Designing a nanobody against a four-helix bundle copper-binding protein

The binder covers a patch of helix and neighbouring loop on a four-helix bundle copper-binding protein from Verrucomicrobiota. The patch takes in a stretch from the middle of the chain and a lysine-rich segment near its end.

The target sequence: MWPPKFSDCIEACNTARRRCERLVTTALAQPDVNVVAATIAIARDCSRIATLTTQLLERGSKYAYPLCDLCAHACEELAKACDKHADIEAFSRCGEACRKCAQECGKLAKMKKPAKR

The starting nanobody: QVQLQESGGGLVQAGGSLRLSCAASGSFSLIHNMDWDRQAPGKQRELVATILLFGTIDYADSVKGRFTISRDNAKNTVYLQMNSLKPEDTAVYYCNAIDLITFDTAEEYWGQGTQVTVSS

Predicted structure:
């Protein structure tokens, strides 16, 4: 019954992490890095937050639930930033992965634990 | 043990506004979920709005665009700004909090409720 299934959330976080790393590599190769610098910064944060989220879920930490909430927020911010450069495939793919990650993390974060009876 | 205390209810004319407050006090581990629920006479209690520790928010469809939930984590207090009030918003409004004890366990707390009455 509890804890909720979280394998989909872990998979979504791992995909988002990989797409963030690809985004950073692609962004650093752009002719004018300054145009994408803000998106690089958000992607680096999201990569780390997503990684920590999977670790806390796997370790069974009570802090996993608030961290999923934070992860969903960070991924939504990155997805919006990615939309500004959607003509670049790595940004479009990262945005898509971040939306899925935000959806899965948000579901897990919002679940109310049933009171034990 | 956590205690929740609501305030801010009252009588208001349709179209008016009220702001509810709910402060959590006592001994707690990690309060993650804070909600406002309401129960009108003869009806089931329903979720009105929820807010999580880091700011994820959801609203019932019936209050979207009119109600705003917010949270002050330093004060462990949740607020509900209720604008454009309608007679159908008349209910007792309850504060709810989920205190996470472990990955597997949590404790749920309810306030005593505050009456909101909207006259036509």
């Amino acid at each position: 019954m509890w804890p909720p299934k979280f394998s989909d959330c872990i998979e979504a976080c791992n995909t988002a992490r990989r797409r963030c790393e690809r985004l950073v590599t692609t962004a650093l190769a752009q002719p004018d890095v300054n145009v994408v610098a803000a998106t690089i910064a958000i992607a680096r944060d999201c990569s780390r937050i997503a990684t920590l989220t999977t670790q806390l879920l796997e370790r069974g930490s009570k802090y996993a639930y608030p961290l999923c909430d934070l992860c969903a927020h960070a991924c939504e911010e990155l997805a919006k930033a990615c939309d500004k450069h959607a003509d670049i495939e790595a940004f479009s793919r990262c945005g898509e992965a971040c939306r899925k990650c935000a959806q899965e993390c948000g579901k897990l974060a919002k679940m109310k634990k049933p009171a034990k009876r | 043990q956590v205690q929740l205390q609501e305030s801010g209810g009252g009588l208001v004319q349709a179209g008016g506004s009220l702001r509810l407050s709910c402060a959590a006090s006592g001994s707690f581990s990690l309060i993650h979920n804070m909600d406002w629920d309401r129960q009108a006479p003869g009806k089931q209690r329903e979720l009105v709005a929820t807010i999580l520790l880091f700011g994820t928010i959801d609203y019932a469809d019936s209050v979207k665009g009119r109600f705003t939930i917010s949270r002050d984590n330093a004060k462990n207090t949740v607020y509900l700004q209720m604008n454009s009030l309608k007679p159908e918003d008349t209910a007792v409004y309850y504060c709810n909090a989920i205190d996470l004890i472990t990955f597997d366990t949590a404790e749920e707390y309810w306030g005593q409720g505050t009456q909101v009455t909207v006259s036509s």

All structures and all effects on binding described here come from structure prediction, and none from laboratory measurement. Residues are numbered sequentially along each chain, without an antibody numbering scheme. Each round makes substitutions in the template, the best binder so far, and is judged against it.

1. What happens with N33L, I98V and F103L together? In the binder's CDR1, N33 only grazes target residues 109 to 112. In CDR3, I98 rests on the target's K112, while F103 lies against P3, F6, G60, S61 and Y65 and makes backbone hydrogen bonds to W2, Y65 and K113. The combination is predicted to stabilize the complex and becomes the template. L33 now lies against the target's K110 and K112, and V98 keeps the K112 contact. L103 nestles among F6, L57, G60 and Y65, with backbone hydrogen bonds to the last two. Leucine plausibly suits both the lysines' hydrocarbon stems and this nonpolar cluster, though no one substitution can take the credit.

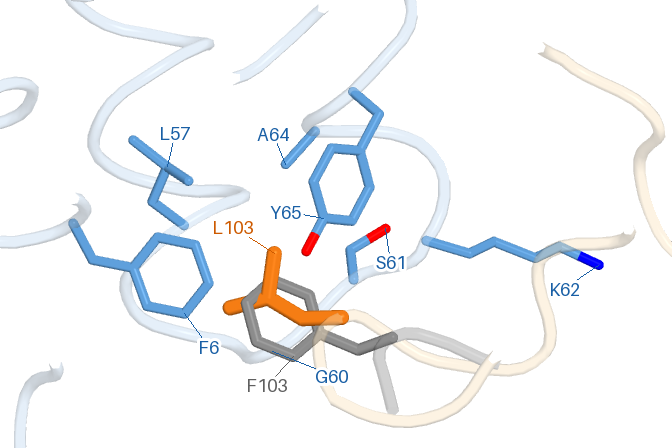
F103L, with the old side chain in gray, the new in orange, and target residues including F6, L57, G60 and Y65 in blue. These views use one predicted model apiece and draw its polar contacts as dashes; the text counts only contacts that most of the models share.

2. How do L30D, I101Y and T102E fare? L30 in CDR1 sits against the target's K62, Y63 and P66. In CDR3, I101 brushes K62, and T102 brushes G60, K62 and Y65. The set is predicted to be strongly deleterious. The model cannot place this binder with confidence, so there are no new contacts to read. Putting a charge on a largely nonpolar patch at binder position 30 is one possible cause.

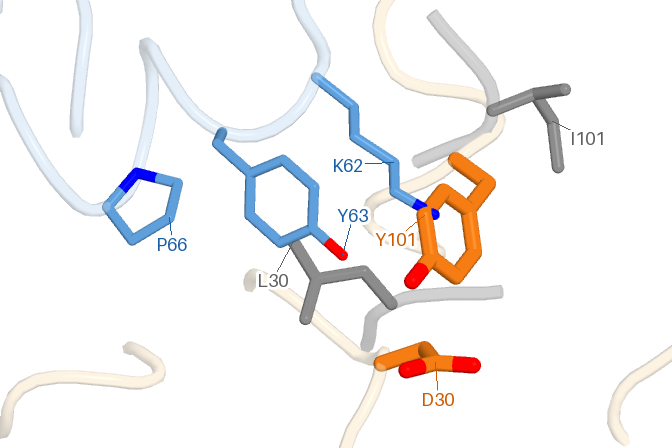
L30D and I101Y, overlaid on the template's pose, near the target's K62, Y63 and P66.

3. What does L33V do, where leucine lies against the target's K110 and K112? The modelled interface deteriorates. Valine holds no lasting contact with the target, probably because it is a carbon shorter and cannot reach the lysines.

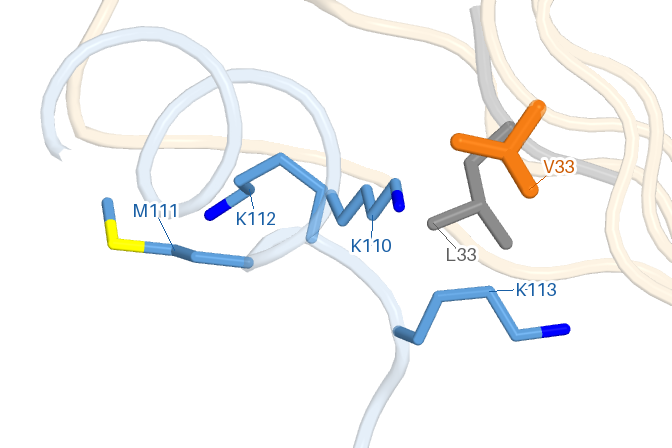
L33V beside the target's K110, M111, K112 and K113.

4. What of L30F, H32Y and T102S? L30 covers the target's K62, Y63 and P66, and T102 makes only glancing contact. H32, in CDR1, lies on Y65 and P66 and hydrogen-bonds to the backbone of A109. The trio is predicted to destabilize the complex severely. Yet F30 keeps leucine's partners, Y32 keeps histidine's and adds a bond to the target's Y65 backbone, and S102 stays peripheral. The binder's A106 slips off P114, but the contacts hardly explain so large a setback.

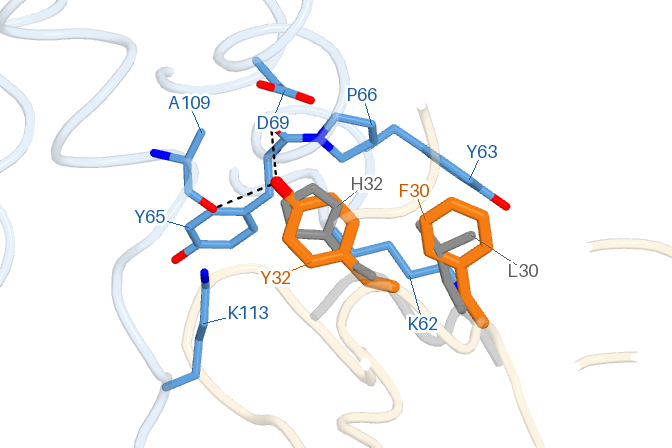
H32Y and L30F near the target's K62, Y63, Y65, P66 and A109.

5. Which way do L33I, T56F and T105L move the design? L33 touches the target's K110 and K112, T56 in CDR2 hydrogen-bonds to D69 and H73, and T105 in CDR3 has no regular partner. Together they are predicted to be deleterious. I33 reaches only K110, and L105 just skims P114. F56 lies on D69, L70 and H73 but has no hydroxyl to offer them. Either the lost hydrogen bonds or the lost lysine contact could be responsible.

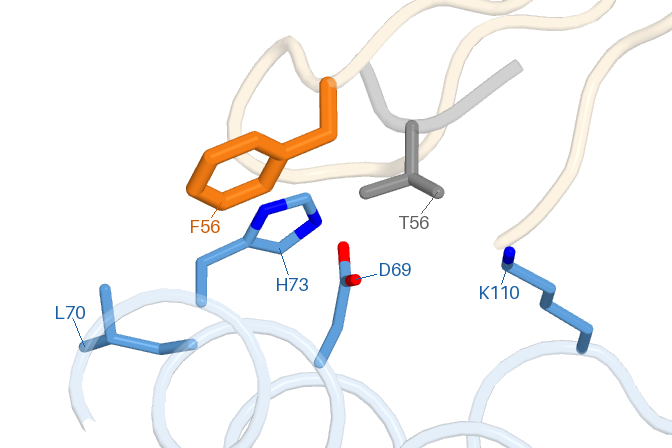
T56F with the target's D69, L70, H73 and K110.

6. What follows from L30F, L52M and T102A? L30 meets the target's K62, Y63 and P66, L52 in CDR2 meets D69 and A109, and T102 sits at the fringe. The modelled interface deteriorates sharply. F30 retains its neighbours, M52 adds the target's K110, and A102 remains marginal, so the contacts offer no explanation. As in round 4, phenylalanine at binder position 30 comes with a smaller residue at 102, and their effects cannot be separated.

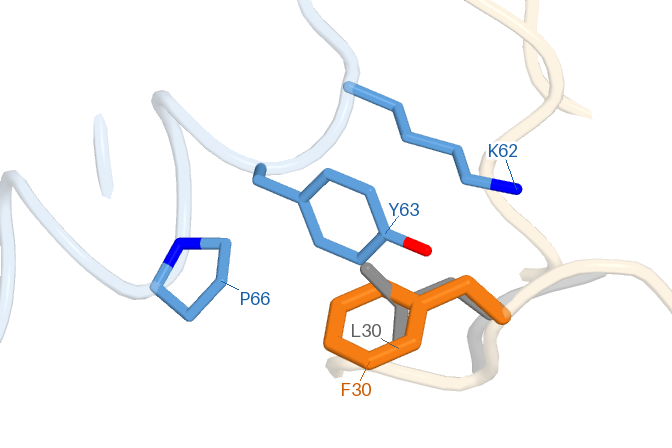
L30F against the target's K62, Y63 and P66.

7. What does S29P do to CDR1, where serine hydrogen-bonds to the target's K62? It is predicted to destabilize the complex greatly. Proline makes no steady contact, and the binder shifts. Its F54 gains backbone hydrogen bonds to the target's D69 and H73, but L30 leaves K62, and L103 loses L57 and the bond to G60. The missing hydroxyl and a stiffer backbone may both disturb how the loop seats.

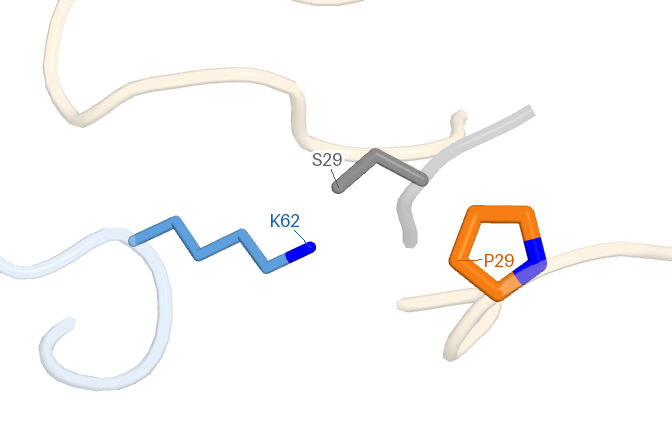
S29P beside the target's K62.

8. What about D104L, at a CDR3 aspartate that only grazes the target's F6 and R117? The substitution is predicted to be neutral, and the template stands. L104 settles against the target's W2 and F6, and the binder's L103 also reaches W2. These additions bring no evident gain, perhaps because they lie at the rim of the interface.

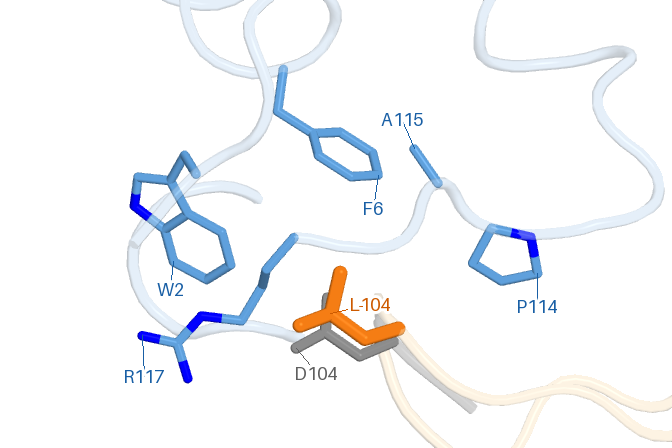
D104L near the target's W2, F6 and R117.

9. How does L103T fare, where leucine sits among the target's F6, L57, G60 and Y65? The prediction is that it destabilizes the complex. Threonine preserves both backbone hydrogen bonds and three of the neighbours, but loses L57. That suggests the length and nonpolar character of the side chain matter here in their own right.

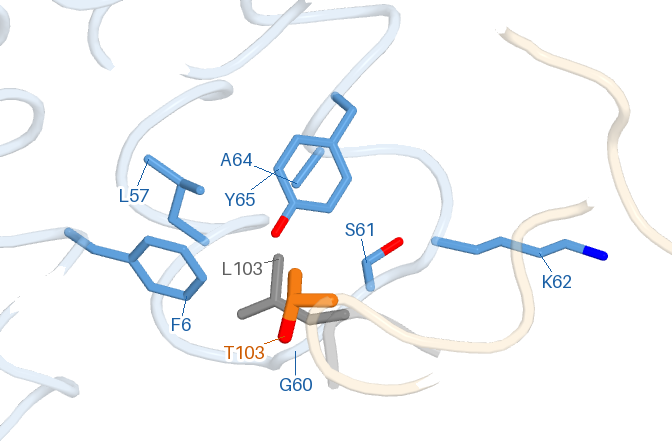
L103T among the target's F6, L57, G60 and Y65.

10. What comes of H32Y, T102S and A106G? H32 engages the target's Y65, P66 and A109, T102 is at the edge, and A106 in CDR3 leans on P114. This set is predicted to be highly deleterious. Y32 adds D69 and a bond to the Y65 backbone, S102 loses contact, and G106 only skims the target's tail. The binder also moves, pulling its S29 and L30 off K62. A bulkier ring or a more flexible CDR3 might drive that movement.

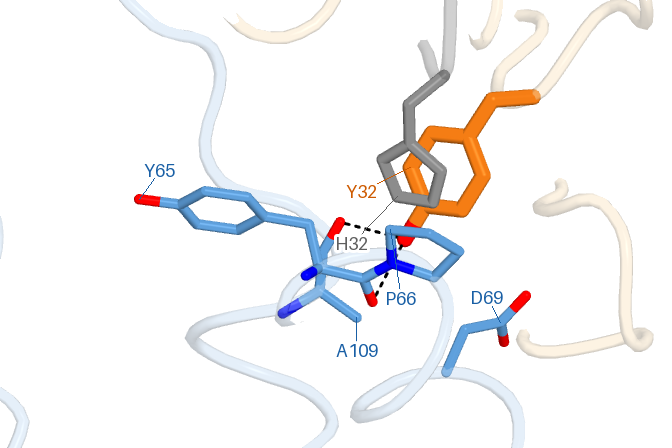
H32Y with the target's Y65, P66, D69 and A109.

11. And if H32Y and T102S come with L33A? H32 again starts on the target's Y65, P66 and A109, L33 on K110 and K112, and T102 at the margin. The modelled interface deteriorates. Y32 extends to K112 and S102 stays marginal, while A33, like valine before it, appears too short to engage. The binder's D58 also loses its salt bridge to the target's K110, and L103 loses L57. Tyrosine at 32 has so far always come with T102S, so neither can be blamed alone.

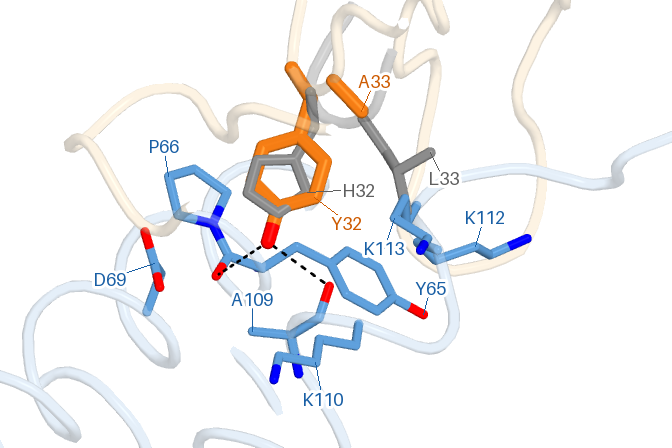
H32Y and L33A near the target's Y65, P66, A109, K110 and K112.

12. What does S29W do in place of the serine bonded to the target's K62? A large destabilization is predicted. Tryptophan merely brushes the lysine, and the binder's L103 again loses L57 and its bond to G60. Proline and tryptophan are very different, yet both give up the same hydrogen bond, which points to a role for the small hydroxyl side chain.

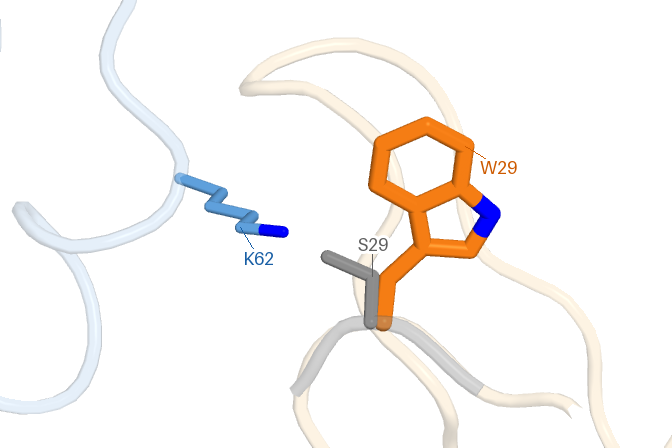
S29W beside the target's K62.

13. What happens when L30P replaces the leucine lying on the target's K62, Y63 and P66? It is predicted to be severely deleterious, and no reliable binding arrangement emerges. Proline both shortens the side chain and constrains the backbone. Alongside the variants carrying aspartate or phenylalanine, this suggests that the site is particular about leucine's shape.

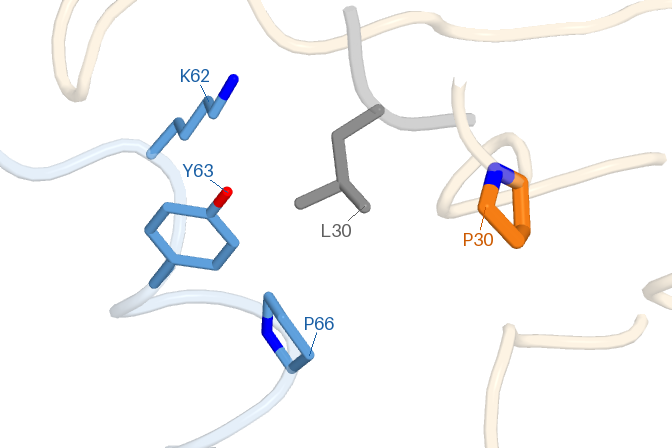
L30P, overlaid on the template's pose, near the target's K62, Y63 and P66.

14. How do L52Y, T102I and T105R play out? L52 rests on the target's D69 and A109, T102 makes light contact, and T105 has no steady partner. The modelled interface deteriorates markedly. Y52 rests on K110 instead, while I102 and R105 only graze K62 and K112. The binder shifts, breaking the salt bridge from its D35 to the target's K112 and taking its L100 off Y65. Tyrosine's bulk, or a positive charge beside the lysines, may be at fault.

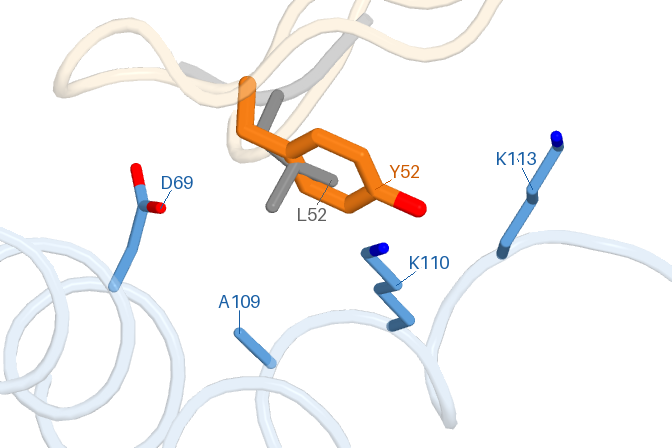
L52Y near the target's D69, A109, K110 and K113.

15. What is the effect of F54R, at a CDR2 phenylalanine lying on the target's P66? It is predicted to destabilize the complex. Arginine forms a salt bridge with the target's D69 and lies along L70 and H73, but leaves P66. An exposed ion pair may be poor compensation for nonpolar cover over the proline.

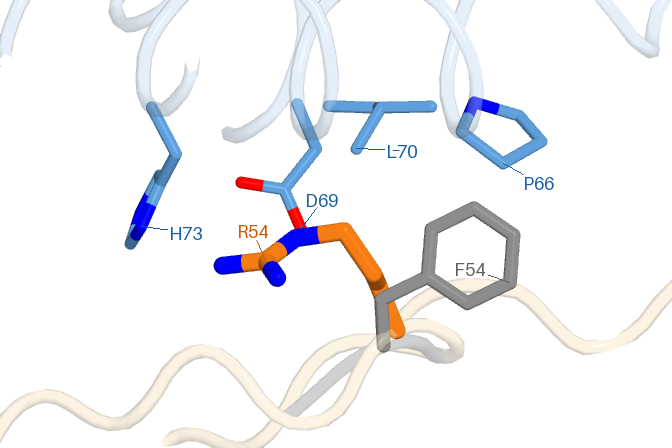
F54R with the target's P66, D69, L70 and H73.

16. What about E108T, at a CDR3 glutamate with no steady hold on the target? This substitution is predicted to be deleterious. Threonine makes no lasting contact either, and the binder's A106 loses the target's P114. Direct contacts say little here, but the negative charge may help near so many lysines.

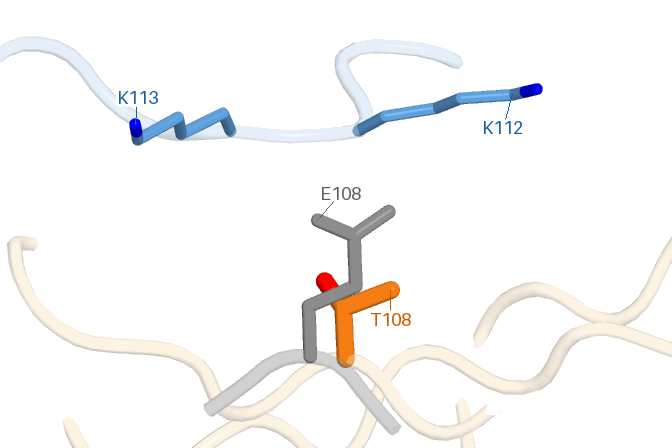
E108T near the target's K112 and K113.

17. What does D104Y bring, where aspartate lightly touches the target's F6 and R117? The modelled interface is essentially unchanged in quality, so the template is kept. Tyrosine lies against both residues. Since leucine was also predicted to be neutral, this position seems tolerant, with little to gain from added bulk.

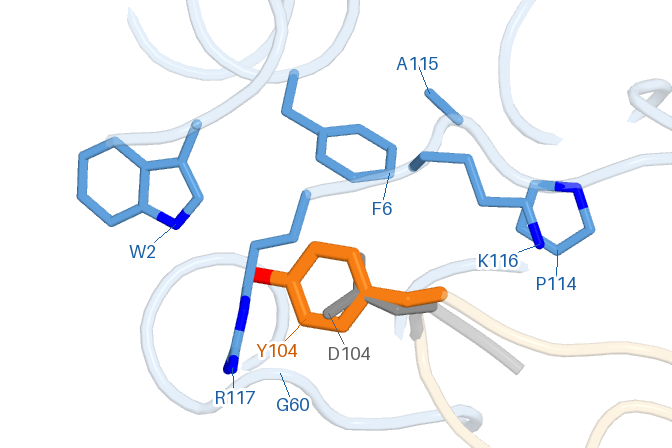
D104Y near the target's F6 and R117.

18. What happens with L100W, at a CDR3 leucine that touches the target's Y65? The substitution is predicted to be beneficial and enters the template. Tryptophan keeps Y65 and also spreads across M111, K112, K113 and P114. Its broad ring probably fills space that leucine left open, bridging the helix and the tail.

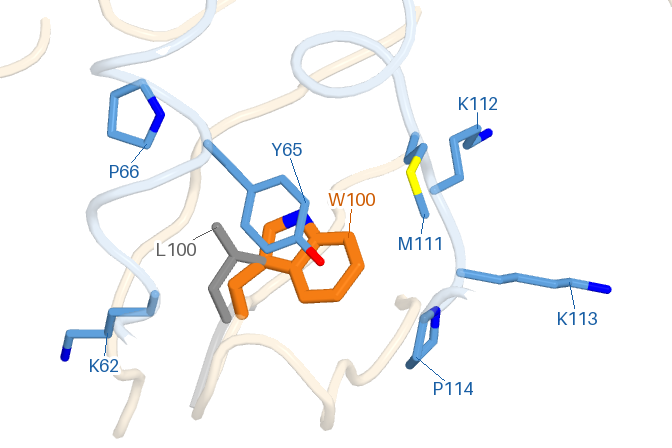
L100W among the target's Y65, M111, K112, K113 and P114.

19. How do F54L, I57T and T102E fare? The binder's F54 lies on the target's P66, its I57 in CDR2 has no regular partner, and T102 brushes G60, K62 and Y65. The modelled interface improves, and all three are carried forward. L54 keeps P66, T57 makes no steady contact, and E102 only skims target residues 60 to 62 and Y65. A salt bridge from the binder's D104 to R117 is lost. Glutamate near the target's K62 may be electrostatically favorable, but the contacts do not reveal which substitution helps. T102E was also in round 2, a reminder that a group's outcome does not judge each member.

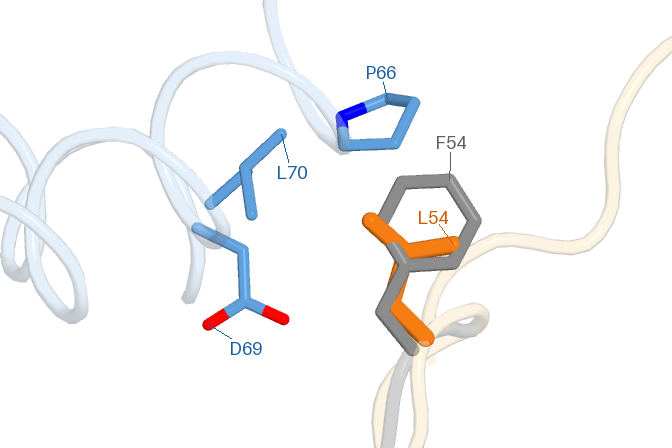
F54L beside the target's P66, D69 and L70.

The best design is the product of round 19, carrying N33L, F54L, I57T, I98V, L100W, T102E and F103L. Its interface is modelled with confidence, and it is predicted to form a far more stable complex than the starting nanobody.

The final sequence: QVQLQESGGGLVQAGGSLRLSCAASGSFSLIHLMDWDRQAPGKQRELVATILLLGTTDYADSVKGRFTISRDNAKNTVYLQMNSLKPEDTAVYYCNAVDWIELDTAEEYWGQGTQVTVSS

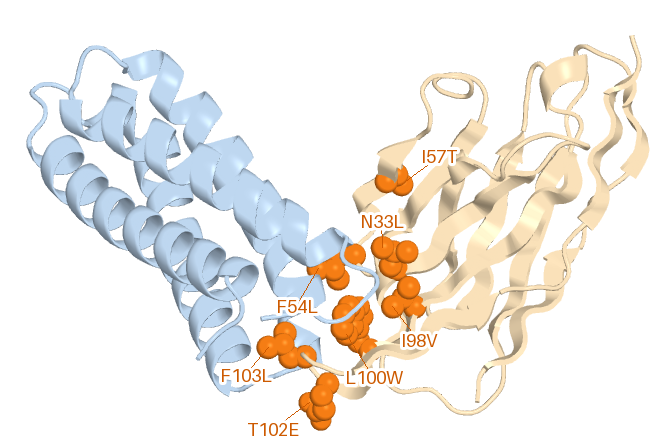
The final complex, with the target in pale blue, the binder in pale orange, and side chains that differ from the start as orange spheres.

What does this target want from a binder? The predictions favor nonpolar side chains of well-matched size: leucine at binder position 30 on the target's K62, Y63 and P66, leucine at 33 along K110 and K112, and leucine at 103 among F6, L57, G60 and Y65. They also favor tryptophan at 100 between Y65 and the tail, and a nonpolar residue at 54 over P66.

Around these, the favored design keeps polar partners. The binder's S29 bonds to the target's K62, H32 to the A109 backbone, and T56 to D69 and H73. The target's lysines are met by acids, with the binder's D58 pairing with K110, and its D35 and E108 with K112.

The predictions argue against proline at binder positions 29 and 30, tryptophan at 29, shorter side chains at 33 and 103, arginine at 54, and threonine in place of the acid at 108. Aromatic rings at 30, 32, 52 and 56 are suspect, though they were tried only in combination. Extra contacts alone, as at 104, are not enough to improve the predicted complex.